A phenylalanine sits on a helix of ribonuclease P/MRP protein subunit POP5 from Branchiostoma, offering its aromatic ring to a partner. This protein is the target of a 66-residue minibinder that meets it with two helices. All structures and outcomes here are computed predictions, and none has been tested experimentally.

Target sequence: MVRFKHRYVLAELVFGNDLLVYNVTQRVVYAAVRDIIEQLHGGYGIGLFTPGMSVKYINEYTRMVMVRCRRENLKILASAIPFIKHLPDGKGGQFPCFLRTLHVGGSIKACQKWLVQHNRQVLPTLLLRCTSEEEKSRMRKSIFDSTIVKEEPWTEGKNDT

Starting binder: QSDEEVRFYLTERAEYLAAVLDLLEAEIRTVSSSEEKAHWSRIYKRALEIYEEARAELEEVERRLQ

A model of the two together, with the target as the first chain:
């Protein structure tokens, strides 16, 4: 097999309604990314961009996502994802949301190092949103434990549904 | 959700999209083939339409806040 070089885009999900309590899934992000690439790049890009593309990570509190792509597809991915305007809300509707790229890395390890620093910087602000000590404890555990990227990536065809 | 919170969101989005448009312009200038220029120019035009829609939404909220 040919070994492909990859790039990793760390983006923040910015919600248009910050009061919305909703956990965006890797599947939803993947579908939104594929769809915006199709909208902007059309048939030029669709068949070339799904190989090697996956959503490697998402955190419900920091709203950070990591999207992997093959190195040669970075410009296509990075140019498209800012133009996502809505995500599905899980109830048949949509909510306003966009993805803001904060970092692009050449390895999972480099992105994980950046993510640890980012999470430490934003944690105090996130704790101000919590209404109980139990919520604060869950948030700290989720952010601290999940800064290591170990989750199975979601890719097209993973769940043939 | 207040109009001030909506204005903040729309401002953040519009500023980010404007920065992305600048990057697309730079890409058009740096690619060497006419085929690549045509492709990235088409992307830029579509991206500009999306940006203008975002600006219109922001301007509407700003009118409500006056």
């Amino acid at each position: 097999m040919v070994r492909f070089k990859h790039r990793y885009v760390l983006a923040e999900l910015v919600f248009g309604n910050d009061l919305l309590v909703y956990n965006v899934t890797q599947r939803v992000v993947y579908a939104a990314v594929r769809d915006i690439i199709e909208q902007l790049h059309g048939g030029y890009g669709i068949g070339l961009f799904t190989p090697g593309m996956s959503v490697k990570y998402i955190n419900e509190y920091t709203r950070m996502v990591m999207v992997r792509c093959r190195r040669e597809n970075l410009k296509i991915l990075a140019s498209a994802i800012p133009f996502i305007k809505h995500l599905p809300d899980g109830k048949g509707g949509q909510f306003p949301c966009f993805l803001r790229t904060l970092h692009v890395g050449g390895s999972i390890k480099a992105c994980q190092k950046w993510l640890v620093q980012h999470n430490r910087q934003v944690l105090p602000t996130l704790l101000l949103r919590c209404t109980s000590e139990e919520e604060k404890s869950r948030m700290r555990k989720s952010i601290f434990d999940s800064t290591i990227v170990k989750e199975e990536p979601w890719t097209e065809g993973k769940n043939d549904t | 959700q207040s109009d001030e919170e909506v204005r903040f969101y729309l401002t953040e989005r519009a500023e980010y999209l404007a920065a992305v448009l600048d990057l697309l312009e730079a890409e058009i200038r740096t690619v060497s083939s006419s085929e690549e220029k045509a492709h990235w120019s088409r992307i830029y035009k579509r991206a500009l339409e999306i940006y203008e829609e975002a600006r219109a939404e922001l301007e509407e909220v700003e009118r409500r806040l006056q």

Mutations are always in the binder, and target residues are identified as such. Each variant is built on the running best, initially the starting binder, and compared with it.

## Variant 1: p.Tyr9Phe

Provided p.Tyr9Phe is present, the binder's hold on the target is predicted to loosen. On the first helix, Tyr9 lies against target Val14, Phe15, Gly16, Pro96 and Phe98, and hydrogen-bonds to the backbone of target Cys97. Phenylalanine keeps the packing without that bond, while the salt bridge to target Lys85 passes from binder Glu57 to Glu53. Either difference may matter in this background. Tyr9 stays.

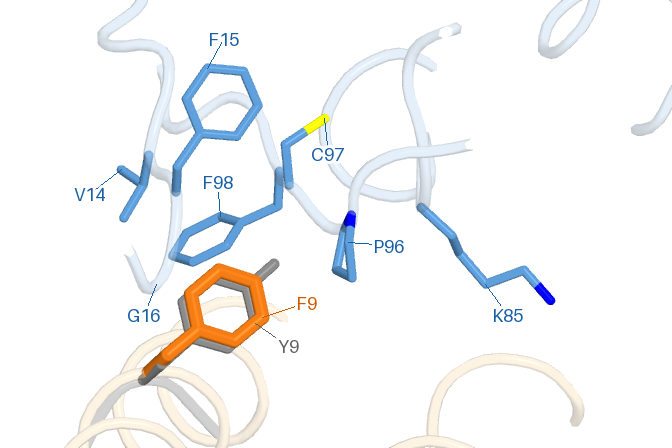
Close-up of p.Tyr9Phe near target Val14, Cys97 and Phe98, with the old side chain gray, the new one orange and target residues blue. Each close-up shows one of several predicted models, with close polar atoms joined by dashes; a bond that most other predictions lack is treated as absent in the text.

## Variant 2: p.Arg13Thr and p.Glu57Asp

Together, p.Arg13Thr and p.Glu57Asp leave the predicted hold far looser than that of the running best. Arg13 originally rests against target Lys85 and Phe98, and Glu57, on the second helix, pairs with the same lysine. Shorter side chains may fail to reach, but the variant cannot be placed reliably, so its contacts are unknown. Both mutations are dropped.

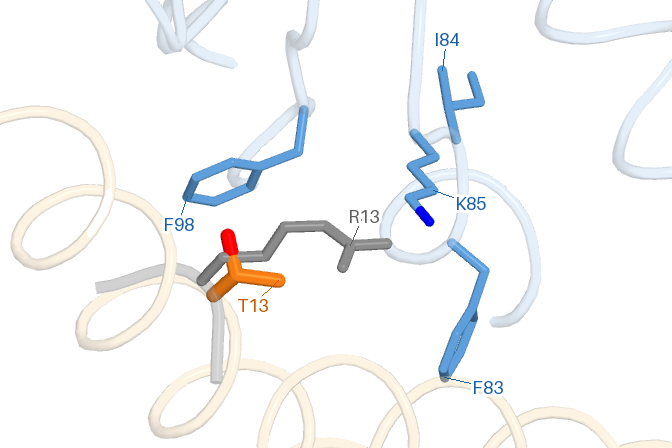
The p.Arg13Thr mutation, overlaid on the earlier pose, near target Lys85 and Phe98.

## Variant 3: p.Tyr16Asn and p.Ala47Leu

The combination of p.Tyr16Asn and p.Ala47Leu helps predicted binding. Asn16 still touches target Phe98 and Arg100, but gives up the tyrosine's contact with target Pro82 and its hydrogen bond to the backbone of target Thr101. On the second helix, Leu47 reaches target Pro82 and Phe83, where alanine meets only Phe83. That ring also exchanges binder Leu17 and Val20 for Ile43 and Arg46 as neighbours. Fuller hydrophobic packing may explain the gain, though neither mutation is tested alone. Both enter the running best.

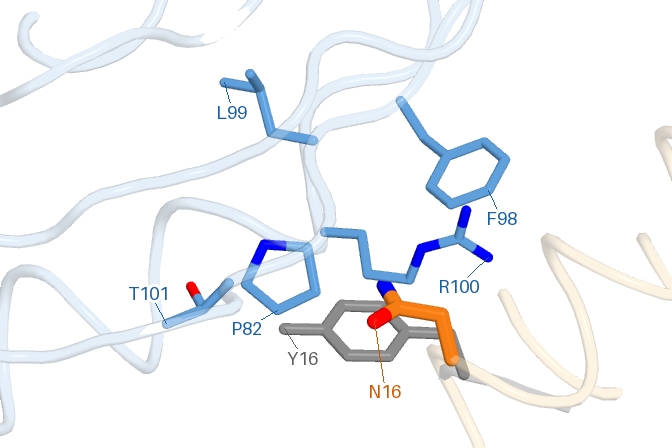
The p.Tyr16Asn mutation beside target Pro82, Phe98, Arg100 and Thr101.

## Variant 4: p.Tyr9Asn and p.Arg46Tyr

With p.Tyr9Asn and p.Arg46Tyr present, the hold is expected to loosen greatly. Asparagine removes the ring lying against target Val14 and Phe98, while tyrosine replaces an arginine that touches target Phe83 and hydrogen-bonds to the backbone of target Gln39. No dependable complex emerges, and either loss could be responsible. Neither mutation is kept.

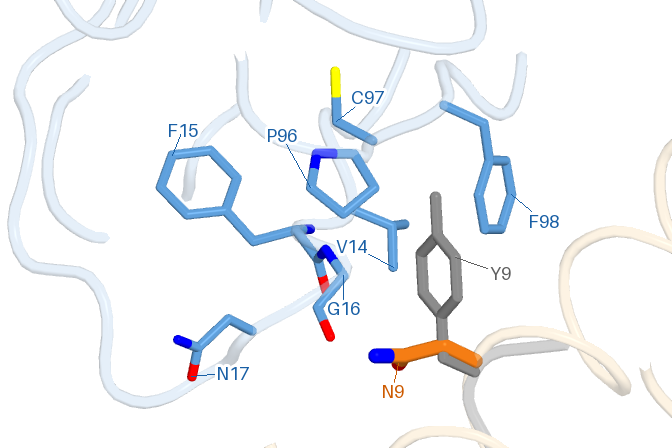
The p.Tyr9Asn mutation, overlaid on the earlier pose, near target Val14, Cys97 and Phe98.

## Variant 5: p.Tyr9Phe

On the current running best, p.Tyr9Phe leaves the modelled hold about as it was. The hydrogen bond to target Cys97 disappears again, but the ring keeps its neighbours and adds target Pro96. Set beside variant 1, this suggests that the hydroxyl's value depends on the rest of the binder. Tyr9 is retained.

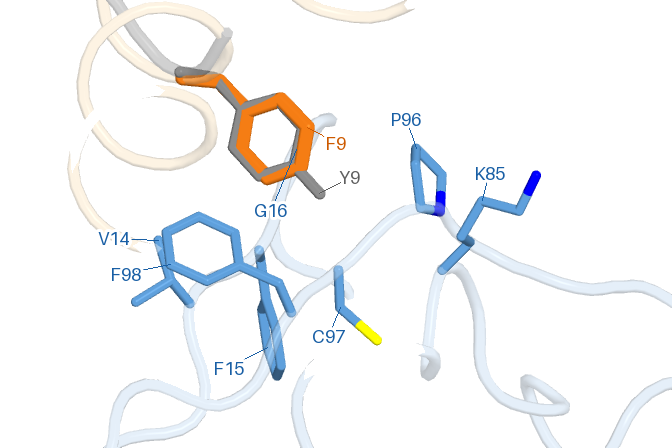
The p.Tyr9Phe mutation beside target Pro96, Cys97 and Phe98.

## Variant 6: p.Asn16Lys and p.Ile43Gln

The p.Asn16Lys and p.Ile43Gln changes severely hurt predicted binding. Lysine brings a positive charge where Asn16 touches target Phe98 and the positive Arg100. Glutamine puts a polar amide where Ile43 meets target Phe83. Both are plausible mismatches, but the binder's placement is too uncertain to show new contacts. The pair is discarded.

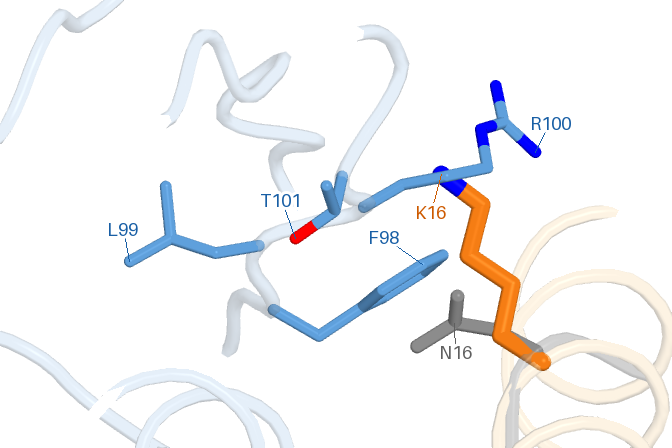
The p.Asn16Lys mutation, overlaid on the earlier pose, near target Phe98 and Arg100.

## Variant 7: p.Ile43Leu

Provided p.Ile43Leu is present, the hold is predicted to loosen sharply. Isoleucine touches target Phe83, whereas leucine meets target Leu40 instead, and nearby binder Trp40 loses contact with target His41. The two side chains are equal in size and similarly hydrophobic, so the position of the branch probably governs the fit. Ile43 stays.

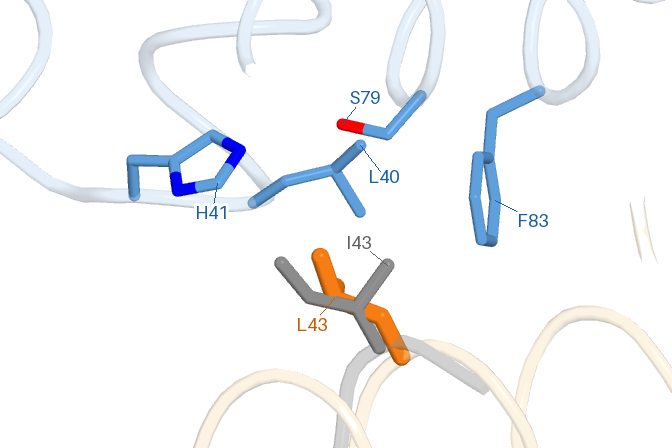
The p.Ile43Leu mutation among target Leu40, His41, Ser79 and Phe83.

## Variant 8: p.Tyr9Ala and p.Asn16Gly

Introducing p.Tyr9Ala and p.Asn16Gly leaves the computed hold much looser. Ala9 only grazes target Val14 and Phe98, without tyrosine's broad packing or hydrogen bond. Gly16 loses target Phe98 and Arg100 and finds no lasting partner. Lost packing is a likely cause, and glycine may also destabilize the helix. Neither mutation carries forward.

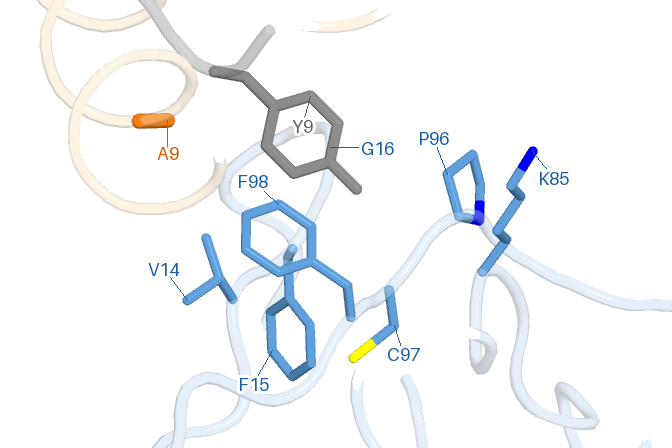
The p.Tyr9Ala mutation near target Val14, Cys97 and Phe98.

## Variant 9: p.Leu17Phe and p.Glu27Gln

The p.Leu17Phe and p.Glu27Gln changes, both on the first helix, greatly hurt modelled binding. Phe17 touches target Pro82 just as leucine does, so its bulk gains no new partner. Gln27 stays against target Lys75, but a neutral hydrogen bond replaces the salt bridge. The missing charge may be costly, although the larger ring could also contribute. Both are dropped.

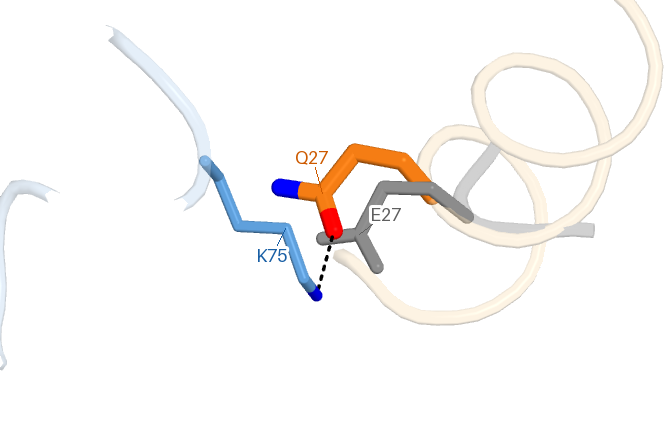
The p.Glu27Gln mutation beside target Lys75.

## Variant 10: p.Arg13Ile and p.Val20Leu

With p.Arg13Ile and p.Val20Leu in place, the hold is expected to loosen. Ile13 preserves the contact with target Phe98, but position 20 moves from target Pro82 to Ala78. The binder shifts, with its Tyr9 leaving target Phe15 and Gly16 and its Gln1 leaving target Asn17. The cost may therefore arise away from the mutated sites. The running best is unchanged.

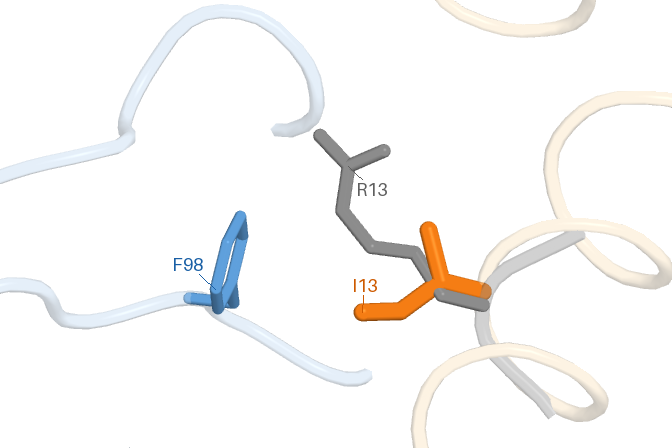
The p.Arg13Ile mutation beside target Phe98, with the old binder overlaid on the new pose.

## Variant 11: p.Arg46Lys

The p.Arg46Lys mutation leaves the predicted hold essentially as it was. Lysine keeps the positive charge and the contact with target Phe83 but loses the hydrogen bond to the backbone of target Gln39, which suggests that this bond is dispensable. With no clear gain, Arg46 stays.

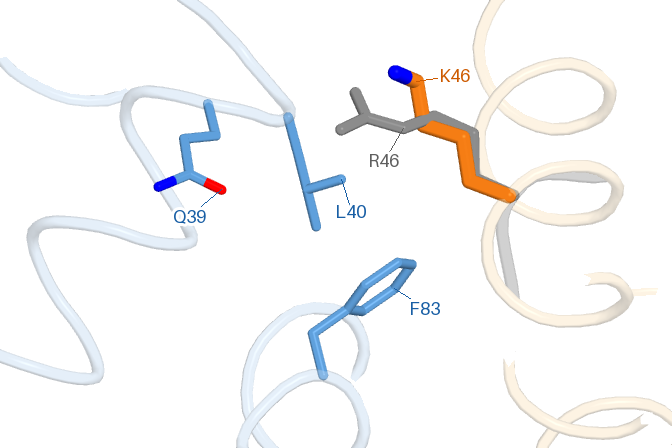
The p.Arg46Lys mutation near target Gln39, Leu40 and Phe83.

## Variant 12: p.Glu27Leu and p.Arg46Tyr

Combining p.Glu27Leu with p.Arg46Tyr badly hurts computed binding. Leu27 touches target Lys75 but cannot form a salt bridge. Tyr46 keeps target Phe83 and loses the bond to target Gln39. Since lysine sheds that bond harmlessly, suspicion falls on the lost charge at position 27, as in variant 9, or on tyrosine's bulk. Neither mutation is kept.

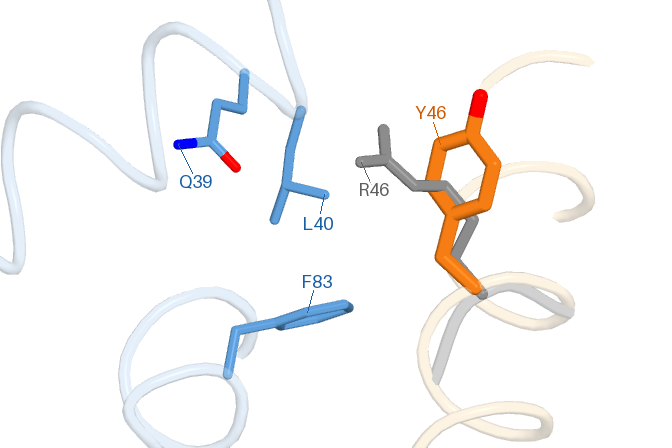
The p.Arg46Tyr mutation near target Gln39, Leu40 and Phe83.

## Variant 13: p.Ile50Val

Provided p.Ile50Val is present, the hold is predicted to tighten. On the second helix, Ile50 touches target Phe83 and Lys85, while the smaller valine touches only Phe83. Elsewhere, binder Ile43 gains target Leu40 and His41, and binder Tyr9 gains target Pro96. Trimming the side chain may let the helices settle more snugly. Val50 joins the running best.

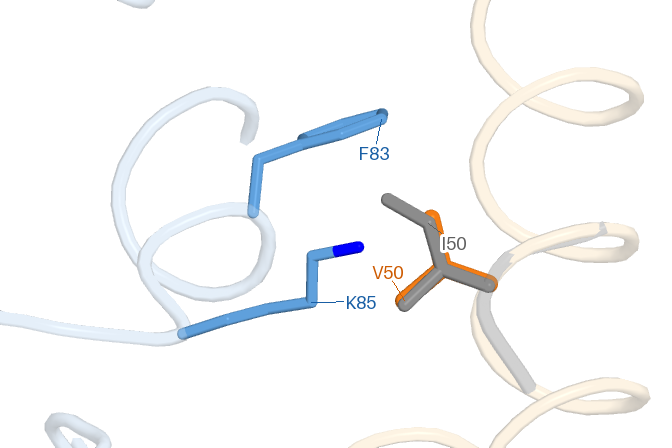
The p.Ile50Val mutation beside target Phe83 and Lys85.

## Variant 14: p.Arg46Lys

Alongside Val50, p.Arg46Lys leaves the modelled hold about the same. Lysine gives up arginine's contacts with target Gln39 and Leu40 but remains against target Phe83. A long, flexible, positive side chain again seems sufficient. Arg46 is retained.

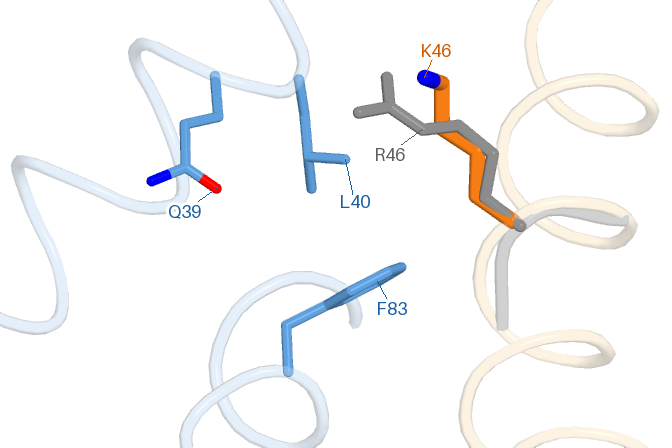
The p.Arg46Lys mutation beside target Gln39, Leu40 and Phe83.

## Variant 15: p.Tyr9Phe and p.Glu12Thr

The p.Tyr9Phe and p.Glu12Thr changes are together roughly neutral for predicted binding. Phe9 preserves the ring's packing without the hydrogen bond to target Cys97. Thr12 still meets target Phe98 but loses glutamate's salt bridge to target Arg100. Packing appears to matter more here than these polar links. The running best stands.

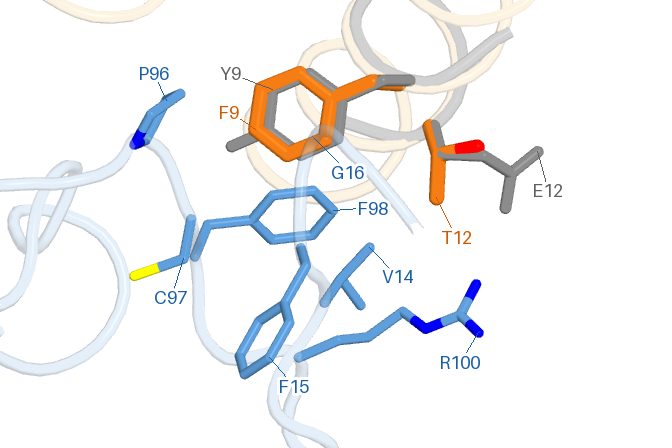
The p.Tyr9Phe and p.Glu12Thr mutations near target Cys97, Phe98 and Arg100.

## Variant 16: p.Trp40Asp

Once p.Trp40Asp is present, the hold is expected to loosen drastically. From the second helix, Trp40 spreads across target His41, Lys75, Ile76 and Ser79. With aspartate, the binder has no reliable placement, probably because a small, charged group cannot replace that broad, largely nonpolar surface. Trp40 stays.

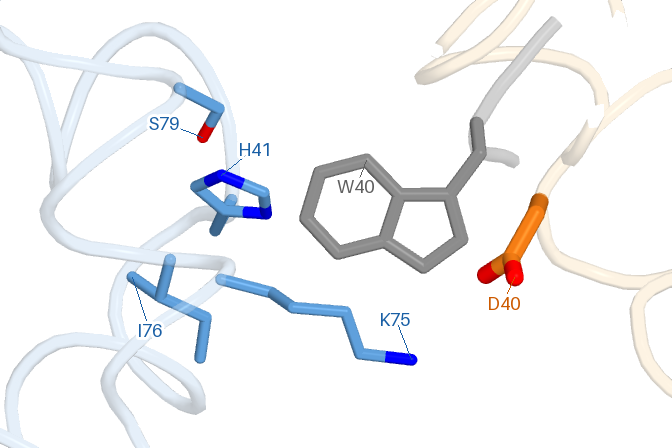
The p.Trp40Asp mutation, overlaid on the earlier pose, among target His41, Lys75, Ile76 and Ser79.

## Variant 17: p.Val20His

The p.Val20His mutation leaves the computed hold much as it was. Histidine keeps valine's contact with target Pro82, adds target Ile81, and hydrogen-bonds to target Thr101 and the backbone of target Ala78. Meanwhile, binder Tyr9, Ile43 and Arg46 lose some contact. Those losses, or the cost of stripping water from histidine, may offset the gains. Val20 is retained.

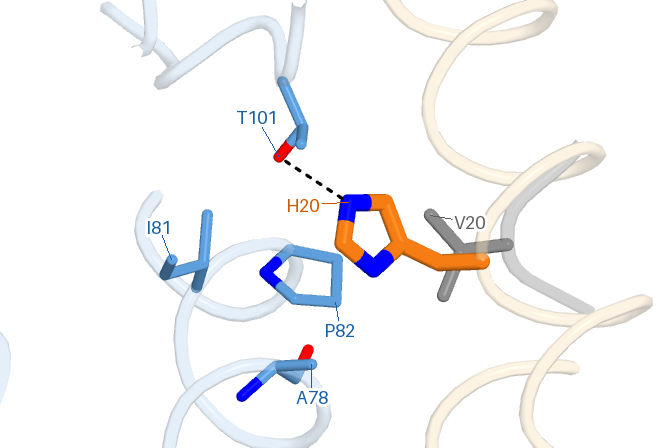
The p.Val20His mutation among target Ala78, Ile81, Pro82 and Thr101.

## Variant 18: p.Tyr9Met and p.Val50Ile

The p.Tyr9Met and p.Val50Ile changes strongly hurt predicted binding. Of tyrosine's partners, Met9 keeps only target Val14 and Phe15, and binder Gln1 lets go of target Gly16 and Asn17. Ile50 touches target Lys85 again, reversing the favorable mutation of variant 13. Both substitutions probably contribute, and both are dropped.

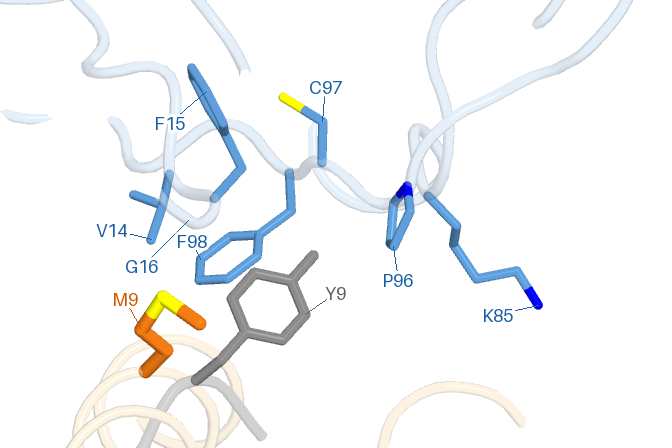
The p.Tyr9Met mutation near target Val14, Phe15, Gly16 and Phe98.

## What the target wants from a binder

The best design overall is variant 13, which carries p.Tyr16Asn, p.Ala47Leu and p.Ile50Val. It is predicted to bind better than the starting binder, with a confidently modelled interface.

Final binder: QSDEEVRFYLTERAENLAAVLDLLEAEIRTVSSSEEKAHWSRIYKRLLEVYEEARAELEEVERRLQ

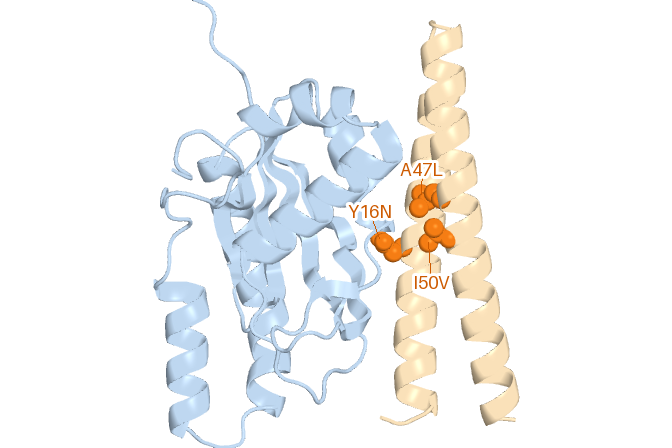
The whole final complex, with the target pale blue, the binder pale orange and the side chains from p.Tyr16Asn, p.Ala47Leu and p.Ile50Val as orange spheres.

The predictions favor a closely fitted hydrophobic cluster around target Phe83, made of binder Ile43, Leu47 and Val50, although the benefit of Leu47 is seen only together with Asn16. They also favor aromatic anchors on either side: Trp40 against target His41 and Ile76, and a ring at position 9 against target Val14 and Phe98. Tyrosine is the safer ring, since phenylalanine matches it only in the later backgrounds. A negative charge at position 27, facing target Lys75, appears valuable, on evidence from paired mutations only.

Elsewhere the predictions allow some freedom: arginine or lysine at position 46, valine or histidine at 20, and threonine at 12, at least alongside Phe9. They argue against aspartate at 40, leucine at 43 and the larger isoleucine at 50. Less directly, they disfavor a nonaromatic residue at 9, tyrosine at 46, shortening Arg13 and Glu57 together, and pairing Lys16 with Gln43 or Ile13 with Leu20.